# Nanobody substitutions at the surface of MfpA

The nanobody covers a patch of strands, loops and a short helix on the pentapeptide repeat protein MfpA from Pedobacter sp. The patch mixes hydrophobic side chains with acidic and basic ones.

Target sequence: MNSNYVADKSFEKTDFRTIGLPSGEYEACRFTDCDFSECDFSNFSFTDCEFVDSNLSLVKLIYTGFRDVRFTCCKMMGLHFDQCNDFGLSFSFDKCVLDQSVFFRKKLKKIIFKNCQLK

Starting nanobody: QVQLQESGGGLVQPGGSLRLSCAASGSVSSIGAEGWYRQPPGKQREWVATIFSNGTEFYADSVKGRFAISRDNAKNTVYLQMNDLKPEDTAVYYCNAAGREEGSWGQGTQVTVSS

Here is the predicted structure of the unmutated complex.
Amino acid sequence: MNSNYVADKSFEKTDFRTIGLPSGEYEACRFTDCDFSECDFSNFSFTDCEFVDSNLSLVKLIYTGFRDVRFTCCKMMGLHFDQCNDFGLSFSFDKCVLDQSVFFRKKLKKIIFKNCQLK
Amino acid sequence: QVQLQESGGGLVQPGGSLRLSCAASGSVSSIGAEGWYRQPPGKQREWVATIFSNGTEFYADSVKGRFAISRDNAKNTVYLQMNDLKPEDTAVYYCNAAGREEGSWGQGTQVTVSS
């Protein structure tokens, strides 16, 4: 089926556990104060996106694309980043809680962590 | 706490149109998204359309091009304009609002498309 293409939008104050973020390609989007916990981002694509003050714990990331994505002040526990789409993979984390998250061994040198918790 | 009240359902012939309304009251400033869902007879509830506070709209493939979701912020009301209605659109239609808290549901409004 057709996937959505969304550009230059800001999403705020939404509990996505109930409604889900529609599957698609998100470009230059900002997500602030949103709860995505336990949502399924399989086959989503995020390019030039920011997640701020948001909860992404236990989100499924199977073949999820992240290109130039920044996470700031996010709760990101139990994520399997090793399952992401490797094509053009780039993201950074600032002030995030990443406990119990998995990164595949070869990708750690290209990931920027600043003031993060990685237990 | 958000309370939702749907209206606008009814009986319509194939090819006809209806407009559903979902009026919100209570803690409406906390709403980030509102959507329409439907439950056809004997089937599970399925998603129809969502509108976010930023104005972005999403539609299920089965209704794209026929249904339009919109919001009147002054009235705290979300509308679903349903055009070119088909018998398979027969269902109870529910609206849902989601914010920082778990989402709220209305009681539903019946739409029946019958020749």

All structures and outcomes here are computed, so a prediction, not an assay, decides each comparison. Numbering is sequential along each chain, with no antibody scheme. Every variant is made from the current lead, initially the starting nanobody, and substitutions are always in the binder.

## 1. p.Glu34Met, p.Asn54Phe, p.Gly99Arg, p.Glu102Asp

Asn54 in CDR2 and Gly99 in CDR3 hydrogen-bond to the target backbone at Ser10 and Asp15, respectively. Glu102 grazes target Asp15 and Thr18, while Glu34 in CDR1 has no stable partner. This variant's affinity probably sinks far below the current lead's, by prediction. No reliable pose emerges, so the cause is unclear, though phenylalanine cannot supply asparagine's side-chain hydrogen bond.

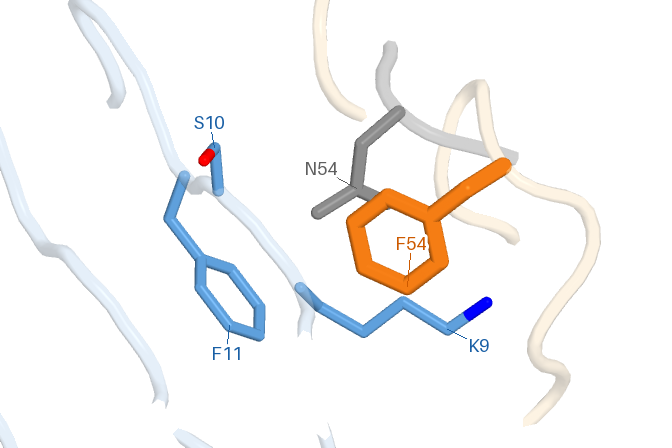
Position of p.Asn54Phe, with the old side chain gray, the new one orange and target Lys9, Ser10 and Phe11 blue. Here and below, any dashes link polar atoms that lie close in one sampled model; the discussion ignores those that don't recur across predictions.

## 2. p.Asn54Arg, p.Phe58Tyr

In CDR2, Asn54 bonds to the backbone of target Ser10, and Phe58 rests against target Asn4, Val6 and Pro22. We'd expect binding to be much weaker than the current lead's. The complex cannot be modelled reliably. A long charged side chain at 54 or a hydroxyl on a largely nonpolar surface could be responsible.

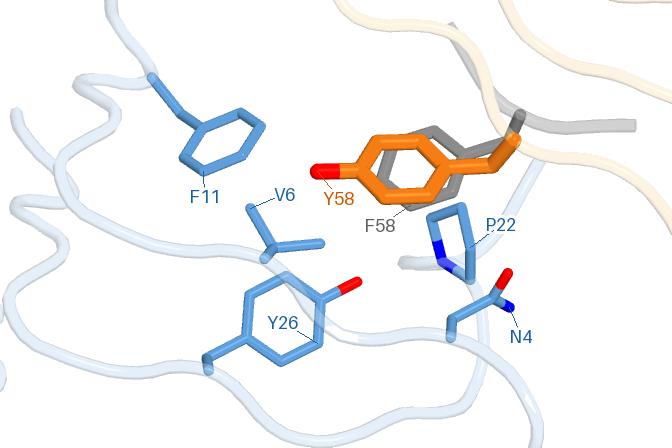
Here p.Phe58Tyr appears with target Asn4, Val6, Phe11 and Pro22.

## 3. p.Ser29Asp, p.Phe52Trp, p.Thr56Tyr

Phe52 in CDR2 sits among target Phe11, Phe16, Ile19 and Pro22. Thr56 brushes target Lys9 and Phe11, and Ser29 in CDR1 makes no lasting contact. There is reason to expect that these substitutions make binding much weaker. No dependable pose results, perhaps because the larger rings overcrowd the hydrophobic patch.

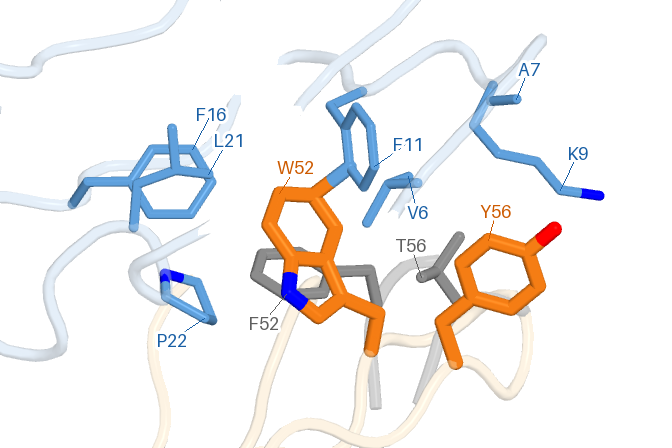
View of p.Phe52Trp and p.Thr56Tyr with target Lys9, Phe11, Phe16 and Pro22.

## 4. p.Gly99Arg, p.Glu102Ser, p.Gly103Ser

In CDR3, Gly99 pairs backbones with target Asp15. Glu102 skims target Asp15 and Thr18, and Gly103 skims the latter. This variant is predicted to bind more tightly than the current lead and replaces it.

Arg99 keeps the backbone bond, Ser102 stays peripheral, and Ser103 nestles against target Thr18 with a hydrogen bond. Binder Arg100 also gains contact with target Cys34, and binder Glu101 a backbone bond to target Arg17. The substitutions together seem to seat the loop more closely.

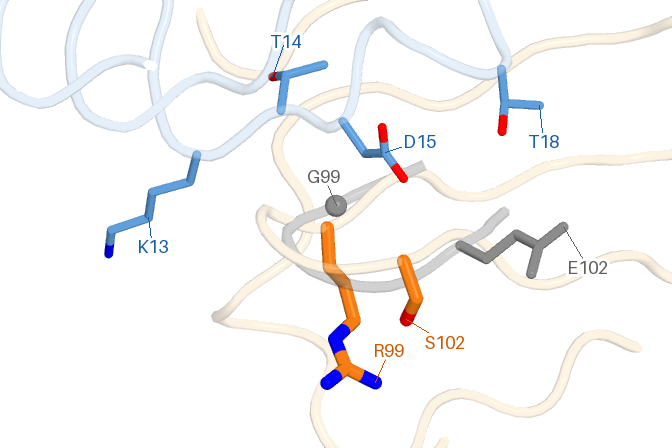
View of p.Gly99Arg and p.Glu102Ser with target Lys13, Thr14, Asp15 and Thr18.

## 5. p.Ala98Ser, p.Glu101Ser

In CDR3, Ala98 leans on target Ile19, and Glu101 makes a backbone hydrogen bond to target Arg17. Predicted affinity falls far below the current lead's. No credible pose is found. Losing alanine's nonpolar contact might matter, but there are no new contacts to check this against.

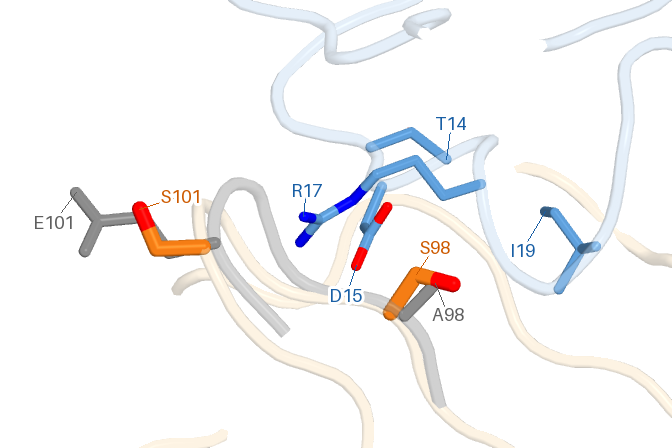
The p.Ala98Ser and p.Glu101Ser variant is laid onto the earlier design's pose, beside target Asp15, Arg17 and Ile19.

## 6. p.Thr50Arg, p.Thr56Val, p.Asn96Ser, p.Arg100Phe

Arg100 forms salt bridges with target Asp33 and Asp35 and pairs backbones with target Lys13. Lighter contacts link Thr50 to target Ile19, Thr56 to target Lys9, and Asn96 to target Thr18 and Ile19. For this variant, we'd expect weaker binding than the current lead's.

Arg50 and Val56 press closer to their partners, but Ser96 disengages, Phe100 only grazes the target, and binder Ser103 loses its hydrogen bond. Removing a positive charge from an acidic patch probably outweighs the added packing.

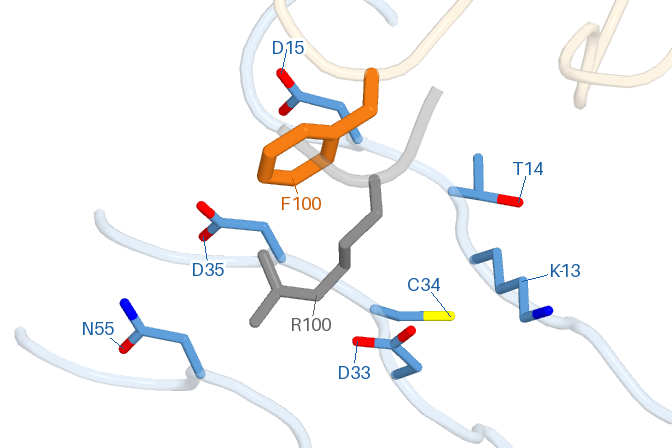
Here p.Arg100Phe appears with target Lys13, Asp33, Cys34 and Asp35.

## 7. p.Asn54Ser, p.Thr56Val, p.Ala98Ser, p.Glu101Ser

Asn54 bonds to target Ser10, Thr56 brushes target Lys9, Ala98 touches target Ile19, and Glu101 bonds to target Arg17. There is reason to expect that this combination strengthens binding, and it becomes the current lead.

Ser54 keeps its bond and adds packing, Val56 covers target Lys9 and Phe11, Ser98 bonds to the backbone of target Asp15, and Ser101 retains the backbone bond. Binder Ser29 and Gly32 gain bonds to target Lys13, although Ser103 and Arg100 of the binder shed some contacts. The same CDR3 pair fares badly in variant 5, so the CDR2 substitutions apparently allow a fit that accommodates it.

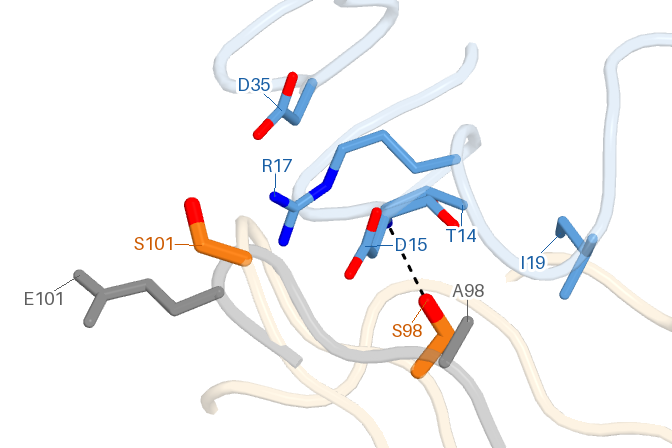
View of p.Ala98Ser and p.Glu101Ser with target Asp15, Arg17, Ile19 and Asp35.

## 8. p.Gly32Arg, p.Ser53Asn, p.Ser98Thr, p.Arg100Ile

Gly32 and Arg100 pair backbones with target Lys13, and Arg100 forms a salt bridge with target Asp33. Ser53 skims target Glu12, and Ser98 bonds to target Asp15. This variant is modelled as binding far less tightly than the current lead. Its placement is uncertain, but the lost charge at 100 and added bulk at 32 are plausible causes.

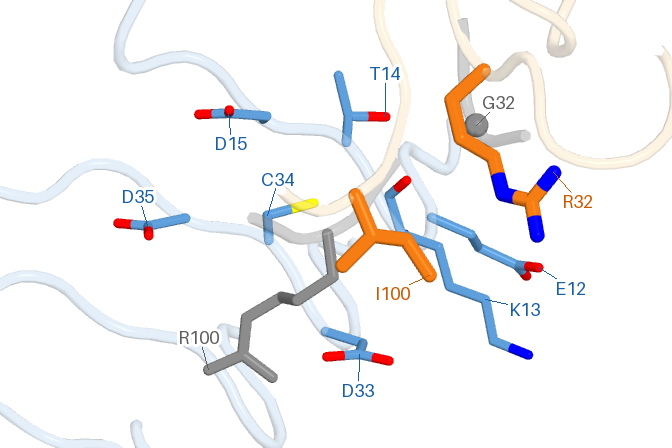
View of p.Arg100Ile and p.Gly32Arg with target Lys13, Asp33 and Asp35.

## 9. p.Glu34Met, p.Ser53Asn

Glu34 has no persistent target contact, and Ser53 in CDR2 just reaches target Glu12. Computed affinity rises above the current lead's, so both substitutions are carried forward.

Asn53 hydrogen-bonds to target Glu12, probably helped by its longer reach, and binder Ser101 gains a bond to target Asp35. Met34 still has no stable partner, though an indirect contribution remains possible.

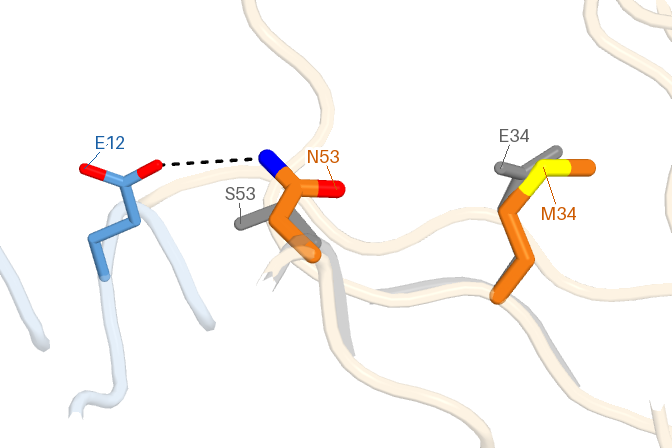
View of p.Ser53Asn and p.Glu34Met with target Glu12.

## 10. p.Ser29Met, p.Ser101Arg

Ser29 makes a backbone bond to target Lys13, and Ser101 bonds to target Arg17 and Asp35. We'd expect binding to be far weaker than the current lead's.

Met29 loses its bond, Arg101 keeps only the backbone bond to target Arg17, and binder Asn53 releases target Glu12. Long side chains may fit these polar sites poorly, even with arginine near an aspartate.

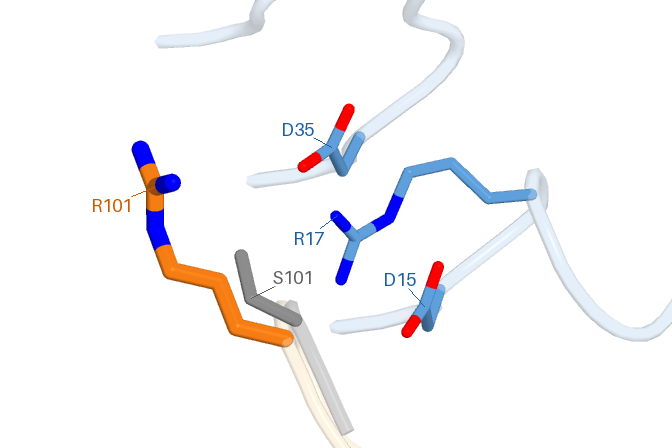
Here p.Ser101Arg appears with target Asp15, Arg17 and Asp35.

## 11. p.Ser98Ala, p.Ser102Asp

Both CDR3 serines hydrogen-bond with target Asp15. There is reason to expect that these substitutions greatly weaken binding.

Ala98 returns to target Ile19, Asp102 merely brushes target Asp15, and binder Gly32 and Asn53 lose their bonds. A missing hydroxyl and repulsion between aspartates could each unsettle the loop.

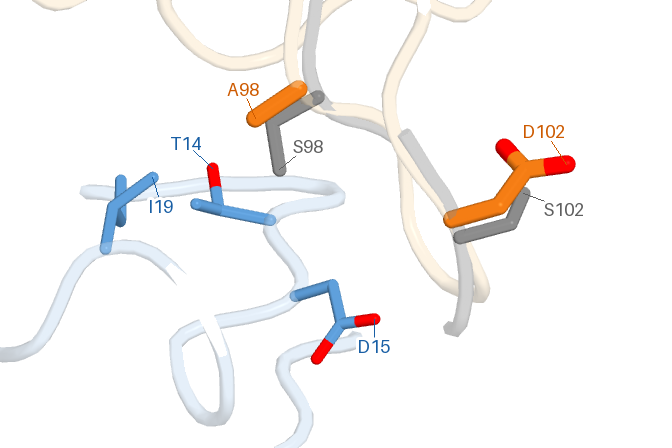
View of p.Ser98Ala and p.Ser102Asp with target Thr14, Asp15 and Ile19.

## 12. p.Asn53Phe, p.Arg100Lys

Asn53 bonds to target Glu12, while Arg100 engages target Lys13, Asp33, Cys34 and Asp53. This variant is predicted to bind less tightly than the current lead.

Lys100 reproduces arginine's contacts, including the salt bridge, whereas Phe53 finds no lasting partner. The lost bond at 53 is the likelier cause, although neither substitution is tested alone.

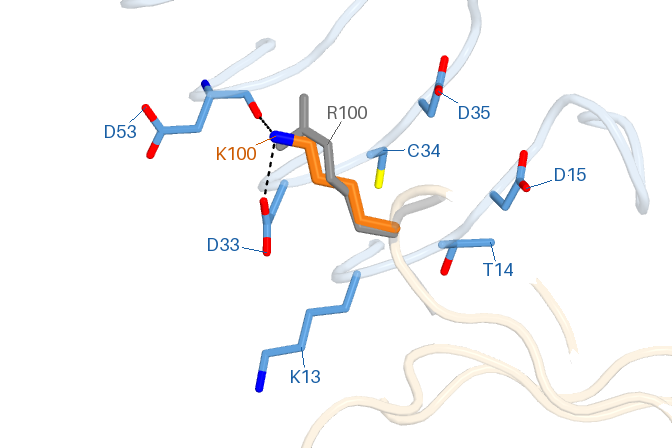
Here p.Arg100Lys appears with target Lys13, Asp33, Cys34 and Asp53.

## 13. p.Ser29Arg, p.Ser98Ala

Ser29 bonds to target Lys13, and Ser98 to the backbone of target Asp15. Modelled affinity sinks far below the current lead's.

Both bonds disappear, as does that of binder Asn53. Arg29 only skims target Lys13, possibly through charge repulsion, and Ala98 rests on target Ile19. As in variant 11, alanine's packing seems a poor exchange for serine's bond.

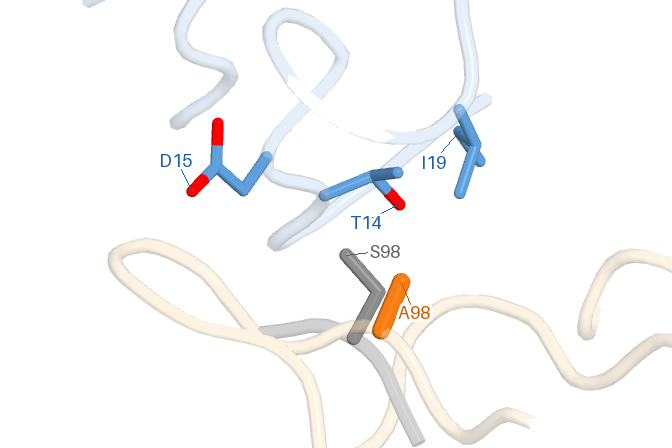
Here p.Ser98Ala appears with target Thr14, Asp15 and Ile19.

## 14. p.Phe52Asn, p.Phe58Tyr

Phe52 lies against target Phe11, Thr14, Phe16 and Ile19, and Phe58 against target Val6, Phe11 and Pro22. For this variant, we'd expect much weaker binding than the current lead's. No trustworthy pose remains. Asparagine probably leaves the hydrophobic patch poorly covered, and tyrosine, also present in variant 2, may contribute.

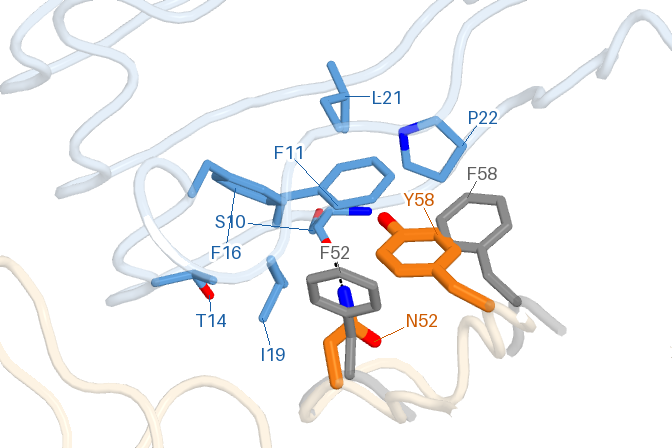
View of p.Phe58Tyr and p.Phe52Asn with target Phe11, Phe16, Ile19 and Pro22.

## 15. p.Ala33Gly, p.Arg99Gln

Ala33 in CDR1 lightly touches target Thr14 and Ile19, and Arg99 pairs backbones with target Asp15. There is reason to expect that these substitutions make binding much weaker.

Gln99 keeps the pairing and Gly33 still grazes target Thr14, so local contacts explain little. Binder Asn53 and Ser101 lose their bonds to target Glu12 and Asp35, which suggests a wider shift.

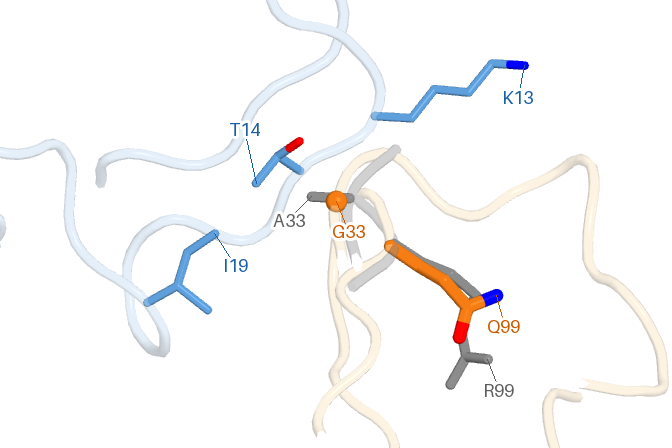
View of p.Arg99Gln and p.Ala33Gly with target Lys13, Thr14 and Ile19.

## 16. p.Ser30Asn, p.Ile31Leu, p.Ser98Asn

Ser30 and Ile31 in CDR1 brush target Lys13, and Ser98 bonds to the backbone of target Asp15. This variant is computed to bind less tightly than the current lead.

Asn30 bonds to target Lys13, Leu31 stays marginal, and Asn98 keeps the bond while adding contacts with target Thr18 and Ile19. However, binder Ser29 and Asn53 lose their bonds, so the local gains may come at the expense of overall fit.

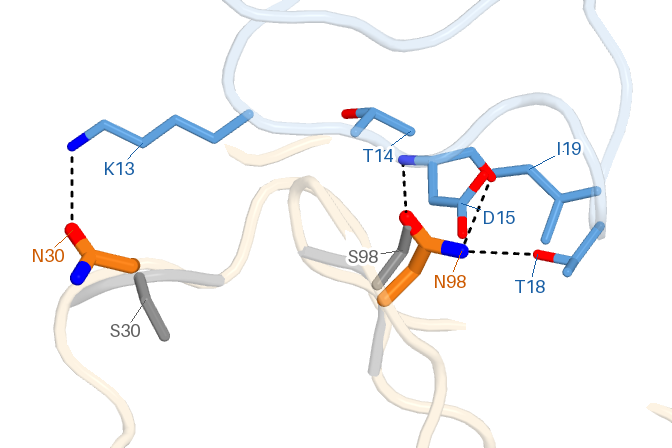
View of p.Ser98Asn and p.Ser30Asn with target Lys13, Asp15, Thr18 and Ile19.

## 17. p.Phe58Leu, p.Arg99Gln, p.Ser102Gly

Phe58 covers target Val6, Phe11 and Pro22, while Arg99 and Ser102 make backbone bonds to target Asp15. Predicted affinity drops far below the current lead's.

Leu58 contacts target Asn4 and Pro22, Gln99 keeps its bond, and Gly102 does not. Binder Phe52 leaves target Thr14 and Ile19 as framework residues make new contacts. The nanobody appears to shift, perhaps because leucine fills the ring's space poorly or CDR3 loosens.

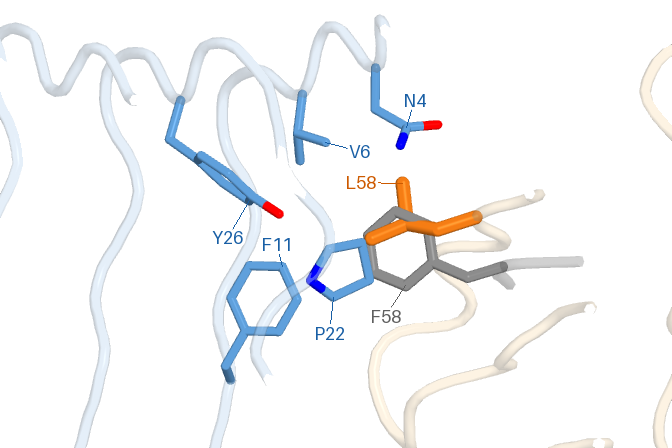
Here p.Phe58Leu appears with target Asn4, Val6, Phe11 and Pro22.

## The resulting design

Variant 9, which includes the substitutions of variants 4 and 7, is the best overall. It has a confidently modelled interface and is predicted to bind far more strongly than the starting nanobody.

Final sequence: QVQLQESGGGLVQPGGSLRLSCAASGSVSSIGAMGWYRQPPGKQREWVATIFNSGVEFYADSVKGRFAISRDNAKNTVYLQMNDLKPEDTAVYYCNASRRSSSSWGQGTQVTVSS

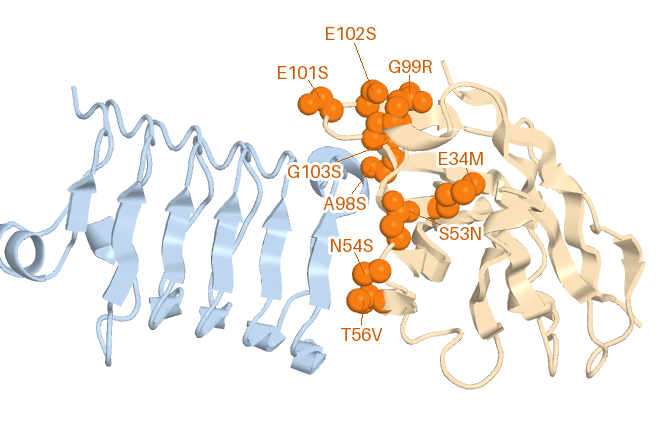
The whole final complex shows the target in pale blue and the binder in pale orange, with side chains that differ from the start as orange spheres.

## What this target wants from a binder

The predictions favor phenylalanines at binder positions 52 and 58, with valine at 56, over the hydrophobic patch of target Val6, Phe11, Phe16, Ile19 and Pro22. At its rim, they favor compact polar residues: Asn53 for target Glu12 and Ser54 for the backbone of target Ser10.

In CDR3, they favor a positive side chain at 100 facing target Asp33, where arginine and lysine make the same contacts. Serines at 98, 101 and 102 support hydrogen bonding to target Asp15, Arg17 and Asp35, though the pair at 98 and 101 succeeds only alongside the substitutions at 54 and 56. Arg99 bonds through its backbone, leaving its side chain's role unclear. In CDR1, the small Ser29 and Gly32 hold target Lys13.

Because the substitutions come in groups, individual blame is an inference. Still, the predictions argue against replacing either phenylalanine, removing the charge at 100, placing an acid at 102, or adding bulk at 29, 32, 54 or 101. They also discourage gaining local contacts at the cost of hydrogen bonds elsewhere, especially the one to target Glu12.